Editing a nanobody against an SH2 domain-containing protein

A glutamate on a helix stood out among the leucines and phenylalanines of the site, a charged group beside an otherwise oily patch. The target was an SH2 domain-containing protein from Percomorphaceae, and the binder was a nanobody. All structures and effects on binding were computed, and none was measured.

Target sequence: MGTFLPGSMDREGVLVQSIYFGRIGSEETERLLERFGHDGSFLLRDSETVQGAFCLCVRKTPFVHTYRLVHSADGWCLQDLRVRPQRFRTLETLIETYRRSTASDVGIVPFTDPLDKTQLQNNLEFVYMEVSSSSSNGSVC

Starting nanobody: QVQLQESGGGLVQAGGSLRLSCAASGSIADADQLTWYRQAPGKQREWVATMFLGGFILYASSVEGRFTLSRDNAKNTVYLQMNSLKPEDTAVYYCNLNRNFRDYWGQGTQVTVSS

Structure prediction before any mutation:
Amino acid sequence: MGTFLPGSMDREGVLVQSIYFGRIGSEETERLLERFGHDGSFLLRDSETVQGAFCLCVRKTPFVHTYRLVHSADGWCLQDLRVRPQRFRTLETLIETYRRSTASDVGIVPFTDPLDKTQLQNNLEFVYMEVSSSSSNGSVC
Amino acid sequence: QVQLQESGGGLVQAGGSLRLSCAASGSIADADQLTWYRQAPGKQREWVATMFLGGFILYASSVEGRFTLSRDNAKNTVYLQMNSLKPEDTAVYYCNLNRNFRDYWGQGTQVTVSS
């Protein structure tokens, strides 16, 4: 079956494009954030379990925290029972709103540093492969 | 709209090599992701490797060190060099291009690795 992408994503901003890693899994997400990130680093990937949804993944040692972002009739929202429902026209606006908010007031791990896929370098991996890994706190998004 | 066509599949003995090609009908230079997936009969589609905008390449752990992803922008073609092939690499291999959150898929090419 071919993968179906929602047409509502077609004008997302530069931030979302730079942090979007496609349909990589949770293991790959942990490796990326462990190898290239630090606490507060974040990226966006496809949801493995909900078609058309995305996962915002945030490093906070020893875990990677995963938040599902879903599109509904009134826009994008973060799917978490502890978070007051709020709708956004774009993923960029959603991410920037929560990035700038005091995330502790809403139960979201603070995220500050986008993991920009265009700035990653393959050859640095050899030198730093032995760095200790963080564990994922969310198994499937 | 971009159309993708895979080629280079076939039958090979374990330990052998194959090079898959994915020809695109348009430019691949600004693709956000260029990805290979594979699907064995009765299994879910499995992510294999992605080249991201900017040139960073990520491989599934099951193929890292054995497979190499590359591209030729002038020919609008993506390649997957598969070395040290194992019977568990047997699958239909699919090329995927993602641009602006839209996926474009090829029809797949069969790779069969005999023991």
């Amino acid at each position: 079956m071919g993968t179906f992408l929602p047409g509502s994503m077609d004008r997302e901003g530069v931030l979302v494009q730079s942090i979007y890693f496609g349909r990589i899994g949770s293991e790959e997400t942990e490796r990326l954030l462990e190898r290239f990130g630090h606490d507060g680093s974040f990226l966006l990937r496809d949801s493995e379990t909900v078609q058309g949804a995305f996962c915002l993944c945030v490093r906070k040692t020893p875990f990677v925290h995963t938040y599902r972002l879903v599109h509904s009739a009134d826009g994008w929202c973060l799917q978490d029972l502890r978070v007051r429902p709020q709708r956004f026209r774009t993923l960029e606006t959603l991410i920037e709103t929560y990035r700038r908010s005091t995330a502790s007031d809403v139960g979201i791990v603070p995220f500050t540093d986008p993991l920009d896929k265009t700035q990653l370098q393959n050859n640095l991996e050899f030198v730093y492969m032995e760095v200790s890994s963080s564990s994922s706190n969310g198994s499937v998004c | 709209q971009v159309q993708l066509q895979e080629s280079g599949g076939g039958l090979v003995q374990a330990g052998g090599s194959l090079r898959l090609s994915c020809a695109a009908s348009g430019s691949i230079a600004d693709a956000d992701q260029l990805t290979w997936y594979r699907q064995a009969p009765g299994k879910q589609r499995e992510w294999v490797a992605t080249m991201f905008l900017g040139g960073f390449i990520l491989y599934a752990s099951s193929v890292e060190g054995r497979f190499t992803l590359s591209r030729d922008n002038a020919k609008n073609t993506v390649y997957l060099q598969m070395n040290s092939l194992k019977p568990e690499d047997t699958a239909v291999y699919y090329c995927n291009l993602n641009r602006n959150f839209r996926d474009y898929w090829g029809q797949g090419t069969q790779v069969t690795v005999s023991s």

Numbering ran sequentially along each chain rather than by an antibody scheme. In the starting model, CDR2 residues F52, L53, F56 and L58 covered a surface that included target F21, E28, L32, F36, K117, T118 and L120. Binder Q33 in CDR1 and F101 in CDR3 met target Y20. From the framework, W47 lay against target I24 and E28, and E64 formed a salt bridge with target R31. Each variant was made from, and compared with, the best design so far, called the parent.

1. F52→A in CDR2 was predicted to weaken binding greatly. The phenyl ring had rested against target F21 and K117, and with alanine the nanobody could not be placed reliably. A methyl group was probably too small to fill that space. The starting design remained the parent.

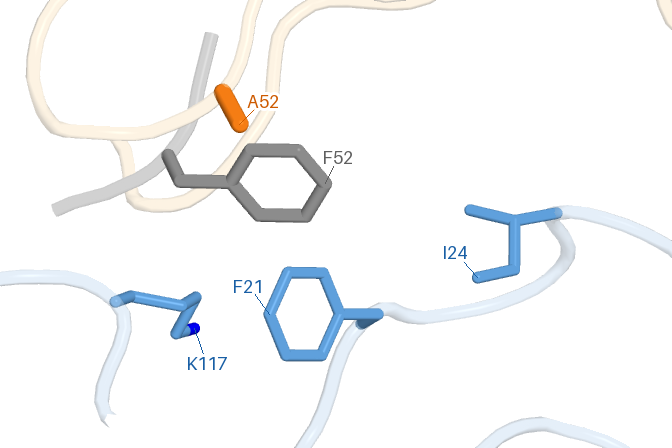
F52→A beside target F21, I24 and K117, with the old side chain in gray, the new one in orange and target residues in blue. Throughout, dashed lines are the polar contacts of just the one model drawn; the discussion ignores those that don't recur across predictions.

2. With G55→L in CDR2 and N100→S in CDR3, computed binding went down. The nanobody adopted a different pose, in which the leucine lay against target Q121, whereas glycine had only grazed target N122. Serine lost the asparagine's faint contacts with target M9 and Q17. The effects of the edits could not be separated, and both were dropped.

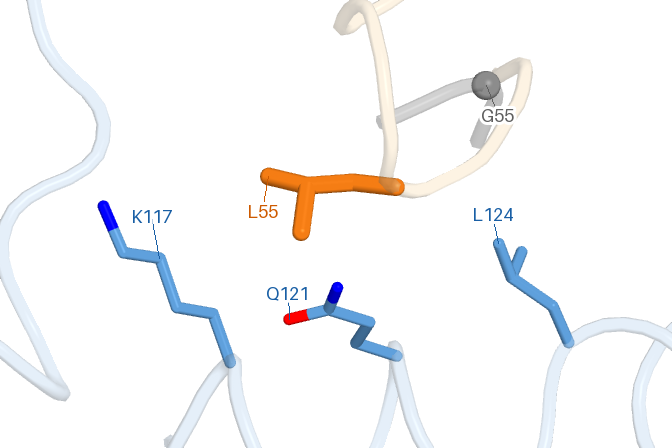
G55→L with target K117, Q121 and L124, the old binder laid onto the new pose.

3. L53→S in CDR2 made the modelled interaction much weaker. Leucine had leaned on target T118, and the serine variant had no dependable pose. A small polar side chain may have removed nonpolar bulk needed by the interface or by the loop itself. Leucine stayed.

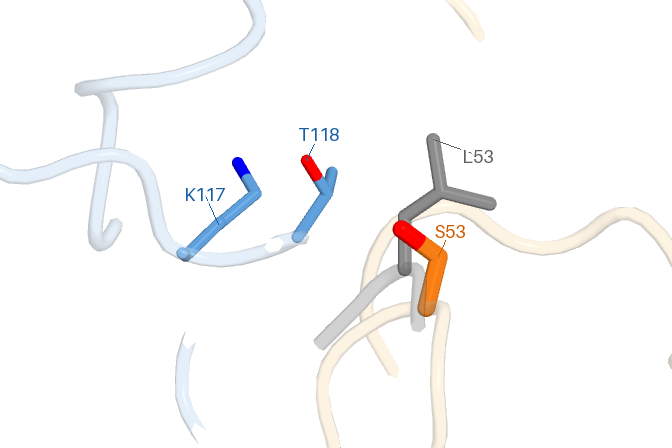
L53→S beside target K117 and T118.

4. F52→Y was predicted to strengthen binding. Tyrosine preserved the ring contacts with target F21 and K117 and added a hydrogen bond to the backbone of F21. Gaining a hydroxyl without giving up the ring apparently outweighed the loosening of binder L53 from target T118. This variant became the parent.

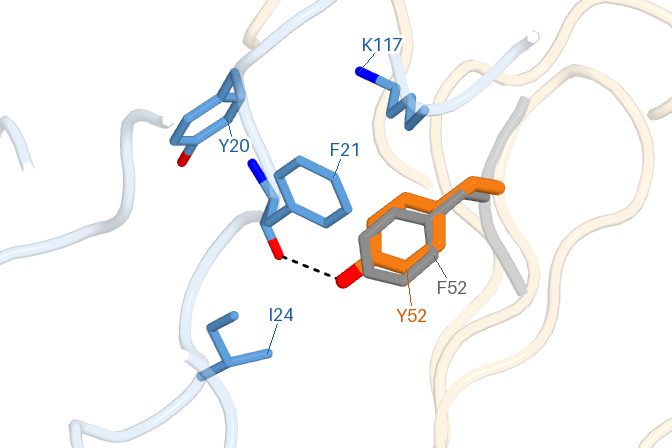
F52→Y among target Y20, F21, I24 and K117.

5. L53→I and F101→P together left computed binding about level. Binder position 53 made only marginal contact before and after. In CDR3, phenylalanine had covered target M9, V16, Q17 and Y20, while proline met just D10. The pose shifted, costing binder Y52 its hydrogen bond to target F21, but binder Q33 bonded to that backbone instead and binder D32 formed a salt bridge with target K117. Gains may have offset losses. The parent was retained.

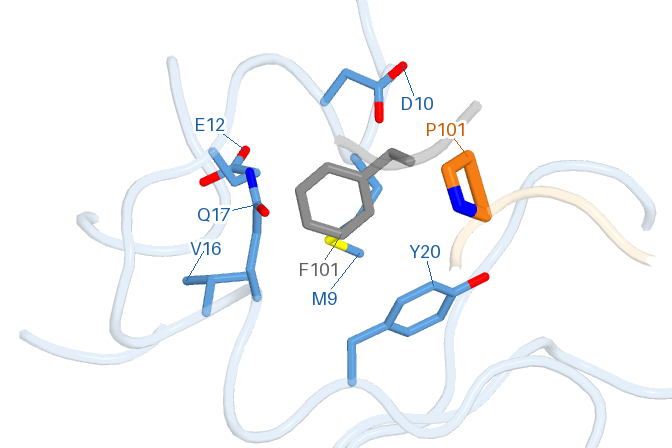
F101→P with target M9, D10, E12, V16, Q17 and Y20.

6. Q33→P with L58→V sent computed binding sharply down. Proline sat against target G22, which glutamine had only brushed. Leucine had touched target I24 and L32, but in the shifted pose valine met V127 and M129, outside the original site. The salt bridge from binder E64 to target R31 also disappeared. Either a constrained CDR1 backbone or the shorter CDR2 side chain could have been responsible, and neither edit was kept.

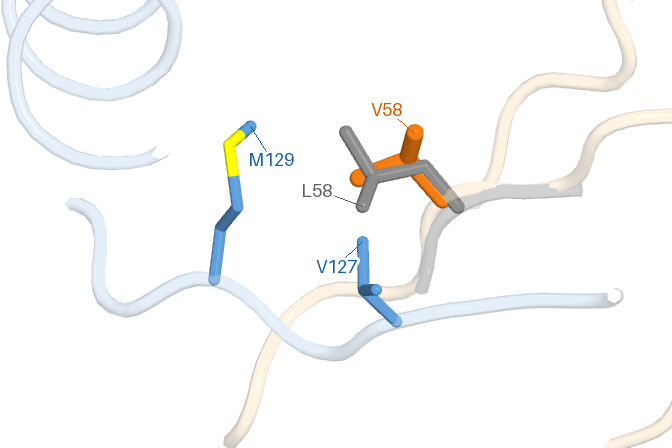
L58→V with target V127 and M129, the old binder laid onto the new pose.

7. The modelled interaction got weaker with D32→N in CDR1 and I57→V in CDR2. Binder residue 32 stayed at the fringe of target K117, now without a complementary charge, and binder residue 57 lost its backbone hydrogen bond to target N122. As the pose moved, binder W47 and T50 gained hydrogen bonds to target E28, while binder Y52 lost its bond to target F21. The new bonds seemingly did not cover the cost, and the parent stood.

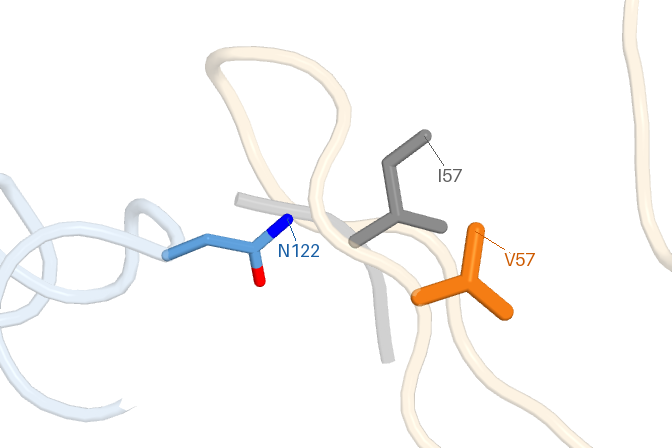
I57→V beside target N122.

8. G55→D in CDR2 and R102→E in CDR3 raised computed binding. The old residues had scarcely reached target N122 and D10, respectively, and neither acid made a steady contact, so direct contacts did not explain the gain. The pose shifted, however. Binder D32 paired with target K117, binder Q33 bonded to the backbone of target F21, and binder W47 exchanged target I24 for E27. Binder Y52 left target K117 and the F21 backbone, and now lay among target F21, L32 and L120, hydrogen-bonded to E28. The added negative charge may have favored this arrangement indirectly. Both edits were carried forward.

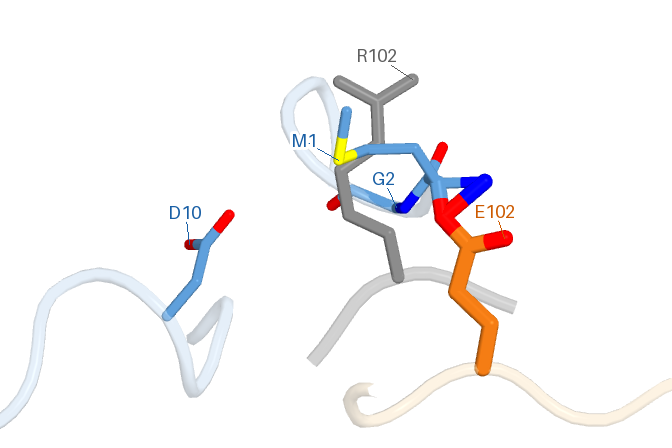
R102→E with target M1, G2 and D10.

9. Two reversions, Y52→F and E102→R, were predicted to weaken binding severely. No trustworthy pose emerged. Phenylalanine lacked the hydroxyl to bond with target E28, which offered a plausible cause, since binder E102 had held no steady contact. The charge reversal could still have contributed, and the parent was unchanged.

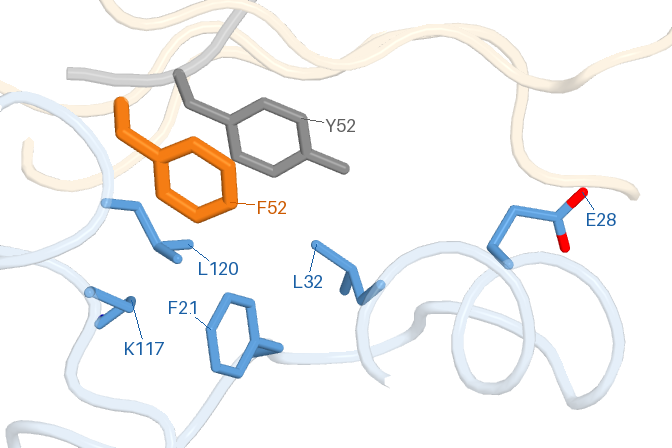
Y52→F among target F21, E28, L32, K117 and L120.

10. After L58→Y, the modelled interaction was far weaker. Leucine had nestled against target R31, L32, R35 and F36 along one helix, and with tyrosine the nanobody's placement became uncertain. A rigid, larger ring probably fitted that surface less well than a compact aliphatic side chain. The edit was discarded.

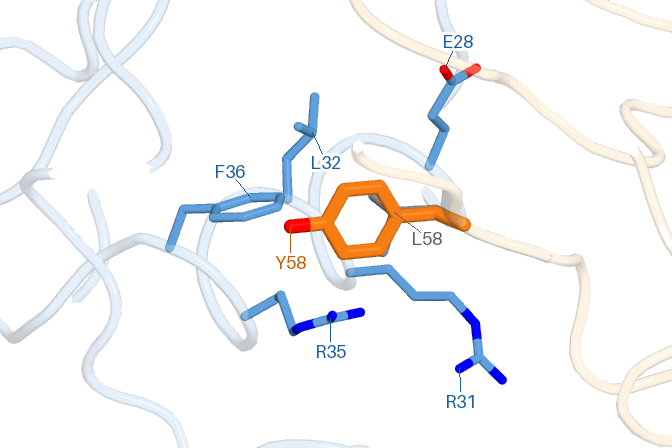
L58→Y with target E28, R31, L32, R35 and F36, the variant laid onto the parent's pose.

11. Y52→W lowered computed binding steeply. The variant gave no convincing pose to replace the one in which tyrosine touched target F21, E28, L32 and L120. Tryptophan's indole was bulkier and carried its hydrogen-bond donor in a different place, so it probably could neither fit the same space nor reach E28 as tyrosine had. Tyrosine was retained.

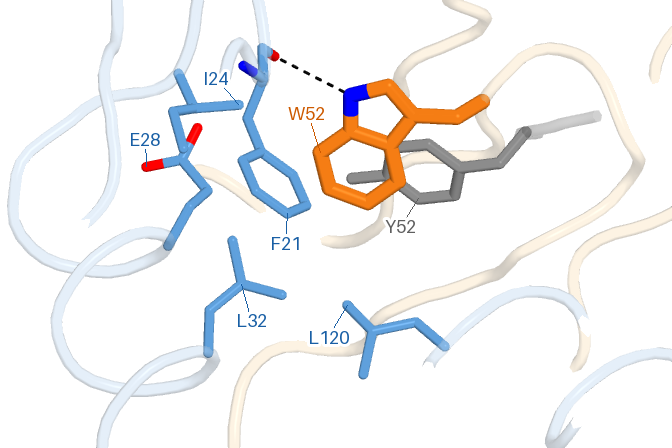
Y52→W among target F21, I24, E28, L32 and L120.

12. Combining Y52→F with F56→V was predicted to weaken binding by a wide margin. Binder residue 52 lost its hydrogen bond to target E28 and touched only L32. Binder residue 56 kept target F36 but lost L120 and Q121. The shifted pose also separated binder D32 from target K117 and binder L53 from target T118. CDR2 appeared to have loosened as a whole, though this variant alone could not show which edit was responsible. It was set aside.

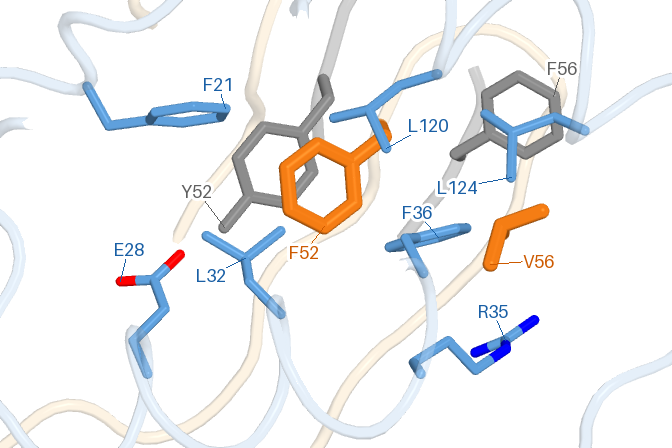
Y52→F and F56→V with target F21, E28, L32, R35, F36, L120 and L124.

13. L34→V in CDR1 with F56→V made the modelled interaction stronger. Here V56 kept all of the phenylalanine's partners, target F36, L120 and Q121, so a smaller nonpolar group seemed sufficient. Binder residue 34 made no steady target contact in either form, although its neighbor Q33 gained packing against target F21. Neither edit could be credited alone, but the tolerance for valine at 56 pointed to Y52→F as the likelier problem in variant 12. Both edits passed into the new parent.

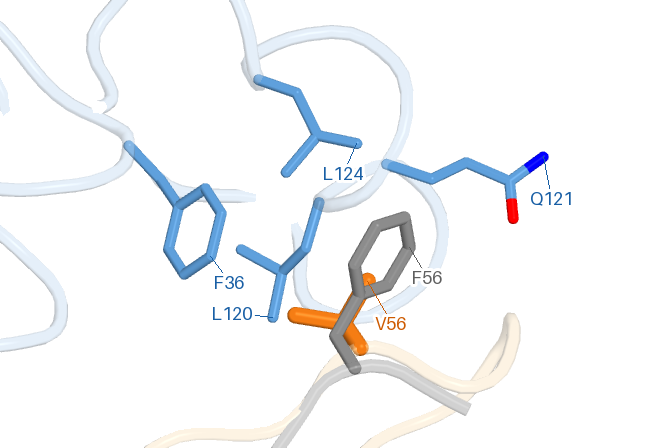
F56→V beside target F36, L120, Q121 and L124.

14. L53→M left predicted binding essentially unchanged. Methionine kept the contact with target T118 and also reached K117. The position seemed to accept another sizeable nonpolar side chain, but the extra contact brought no evident benefit. The parent kept leucine.

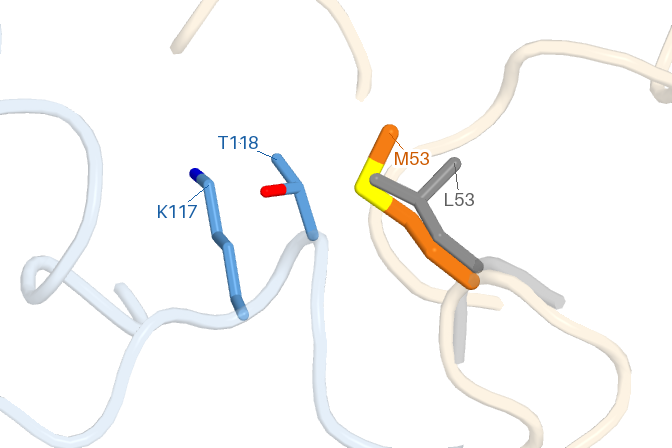
L53→M beside target K117 and T118.

15. Computed binding fell heavily with L58→F and Y59→F in CDR2. Binder F58 still met target R31, L32, R35 and F36, and binder F59 kept the backbone hydrogen bond to target R31, so the local contacts explained little. Elsewhere, binder D32 lost its salt bridge to target K117, and binder Q33 and W47 lost packing against target F21 and R31, respectively. New contacts joined binder Q33 to target K117 and binder V56 to target N122. A ring at 58 may have disturbed the wider fit, in line with variant 10, but the lost hydroxyl at 59 could also have mattered. Neither edit was adopted.

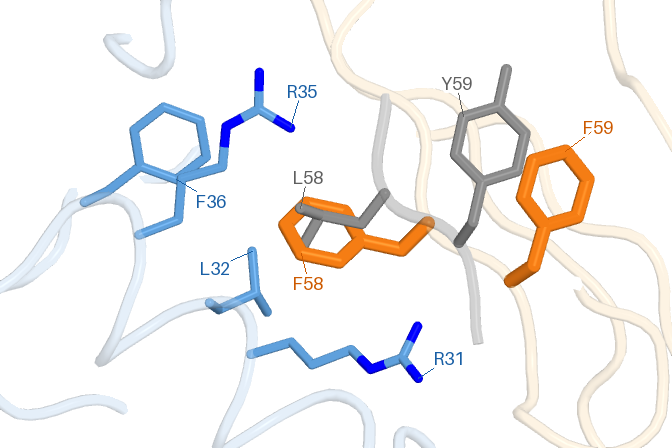
L58→F and Y59→F with target R31, L32, R35 and F36.

16. With D103→S in CDR3, the modelled interaction held steady. Aspartate had formed a salt bridge with target R23, whereas serine merely skimmed target M1. That ion pair apparently contributed little, as can happen when water competes for both charges. The parent stayed as it was.

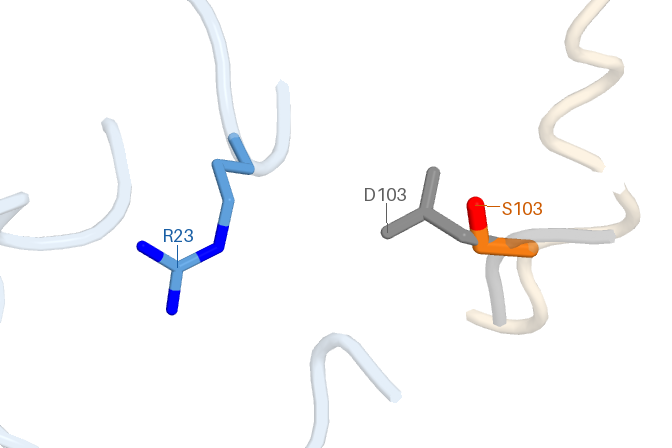
D103→S beside target R23.

17. Y52→N together with L58→R was predicted to weaken binding drastically. The nanobody had no reliable placement. Asparagine removed the ring that had lain among target F21, L32 and L120, and arginine brought a positive charge to a position facing target R31 and R35. Either change could plausibly have disrupted the interface, and both were dropped.

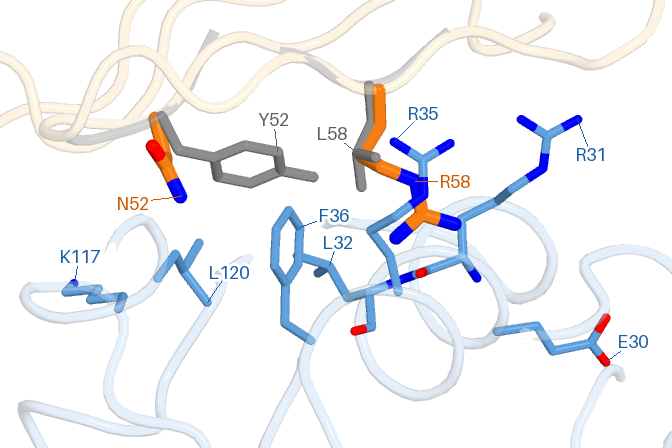
L58→R and Y52→N with target E30, R31, L32, R35, F36, K117 and L120, the variant laid onto the parent's pose.

The best design was variant 13, which carried L34→V, F52→Y, G55→D, F56→V and R102→E. It was predicted to bind far more strongly than the starting nanobody, and its interface was modelled with confidence.

Final nanobody: QVQLQESGGGLVQAGGSLRLSCAASGSIADADQVTWYRQAPGKQREWVATMYLGDVILYASSVEGRFTLSRDNAKNTVYLQMNSLKPEDTAVYYCNLNRNFEDYWGQGTQVTVSS

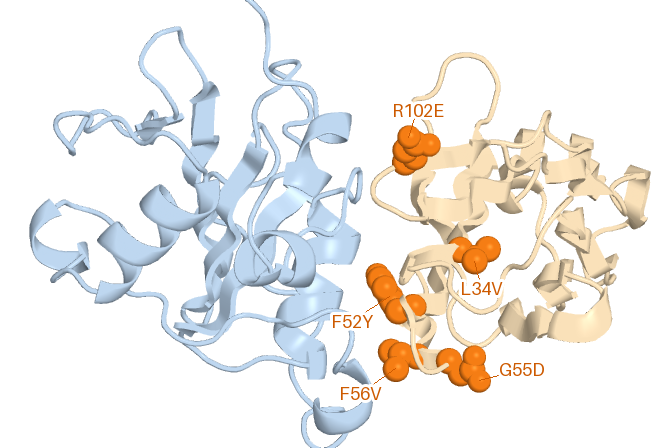
The whole final complex, with the target in pale blue, the binder in pale orange and side chains that differ from the start as orange spheres.

The predictions favored a binder whose CDR2 covered the target's nonpolar patch while supplying hydrogen bonds to target E28. Tyrosine at binder position 52 did both, with binder W47 and T50 also bonding to that glutamate. Leucine was preferred at 58, against the target helix from R31 to F36. Position 53 suited a sizeable nonpolar residue such as leucine or methionine, and valine sufficed at 56 alongside Y52 and V34. Around this core, binder D32 paired with target K117, binder E64 with target R31 and R35, and binder Q33 with the backbone of target F21. Acids at binder 55 and 102 were favored as a pair despite having no steady contacts, while the CDR3 contacts at 101 and 103 appeared more negotiable.

The predictions argued against alanine or tryptophan at binder 52, loss of its hydroxyl, serine at 53 and tyrosine at 58. Asparagine at 52 and valine, phenylalanine or arginine at 58 also fared poorly, although each was seen only alongside another edit.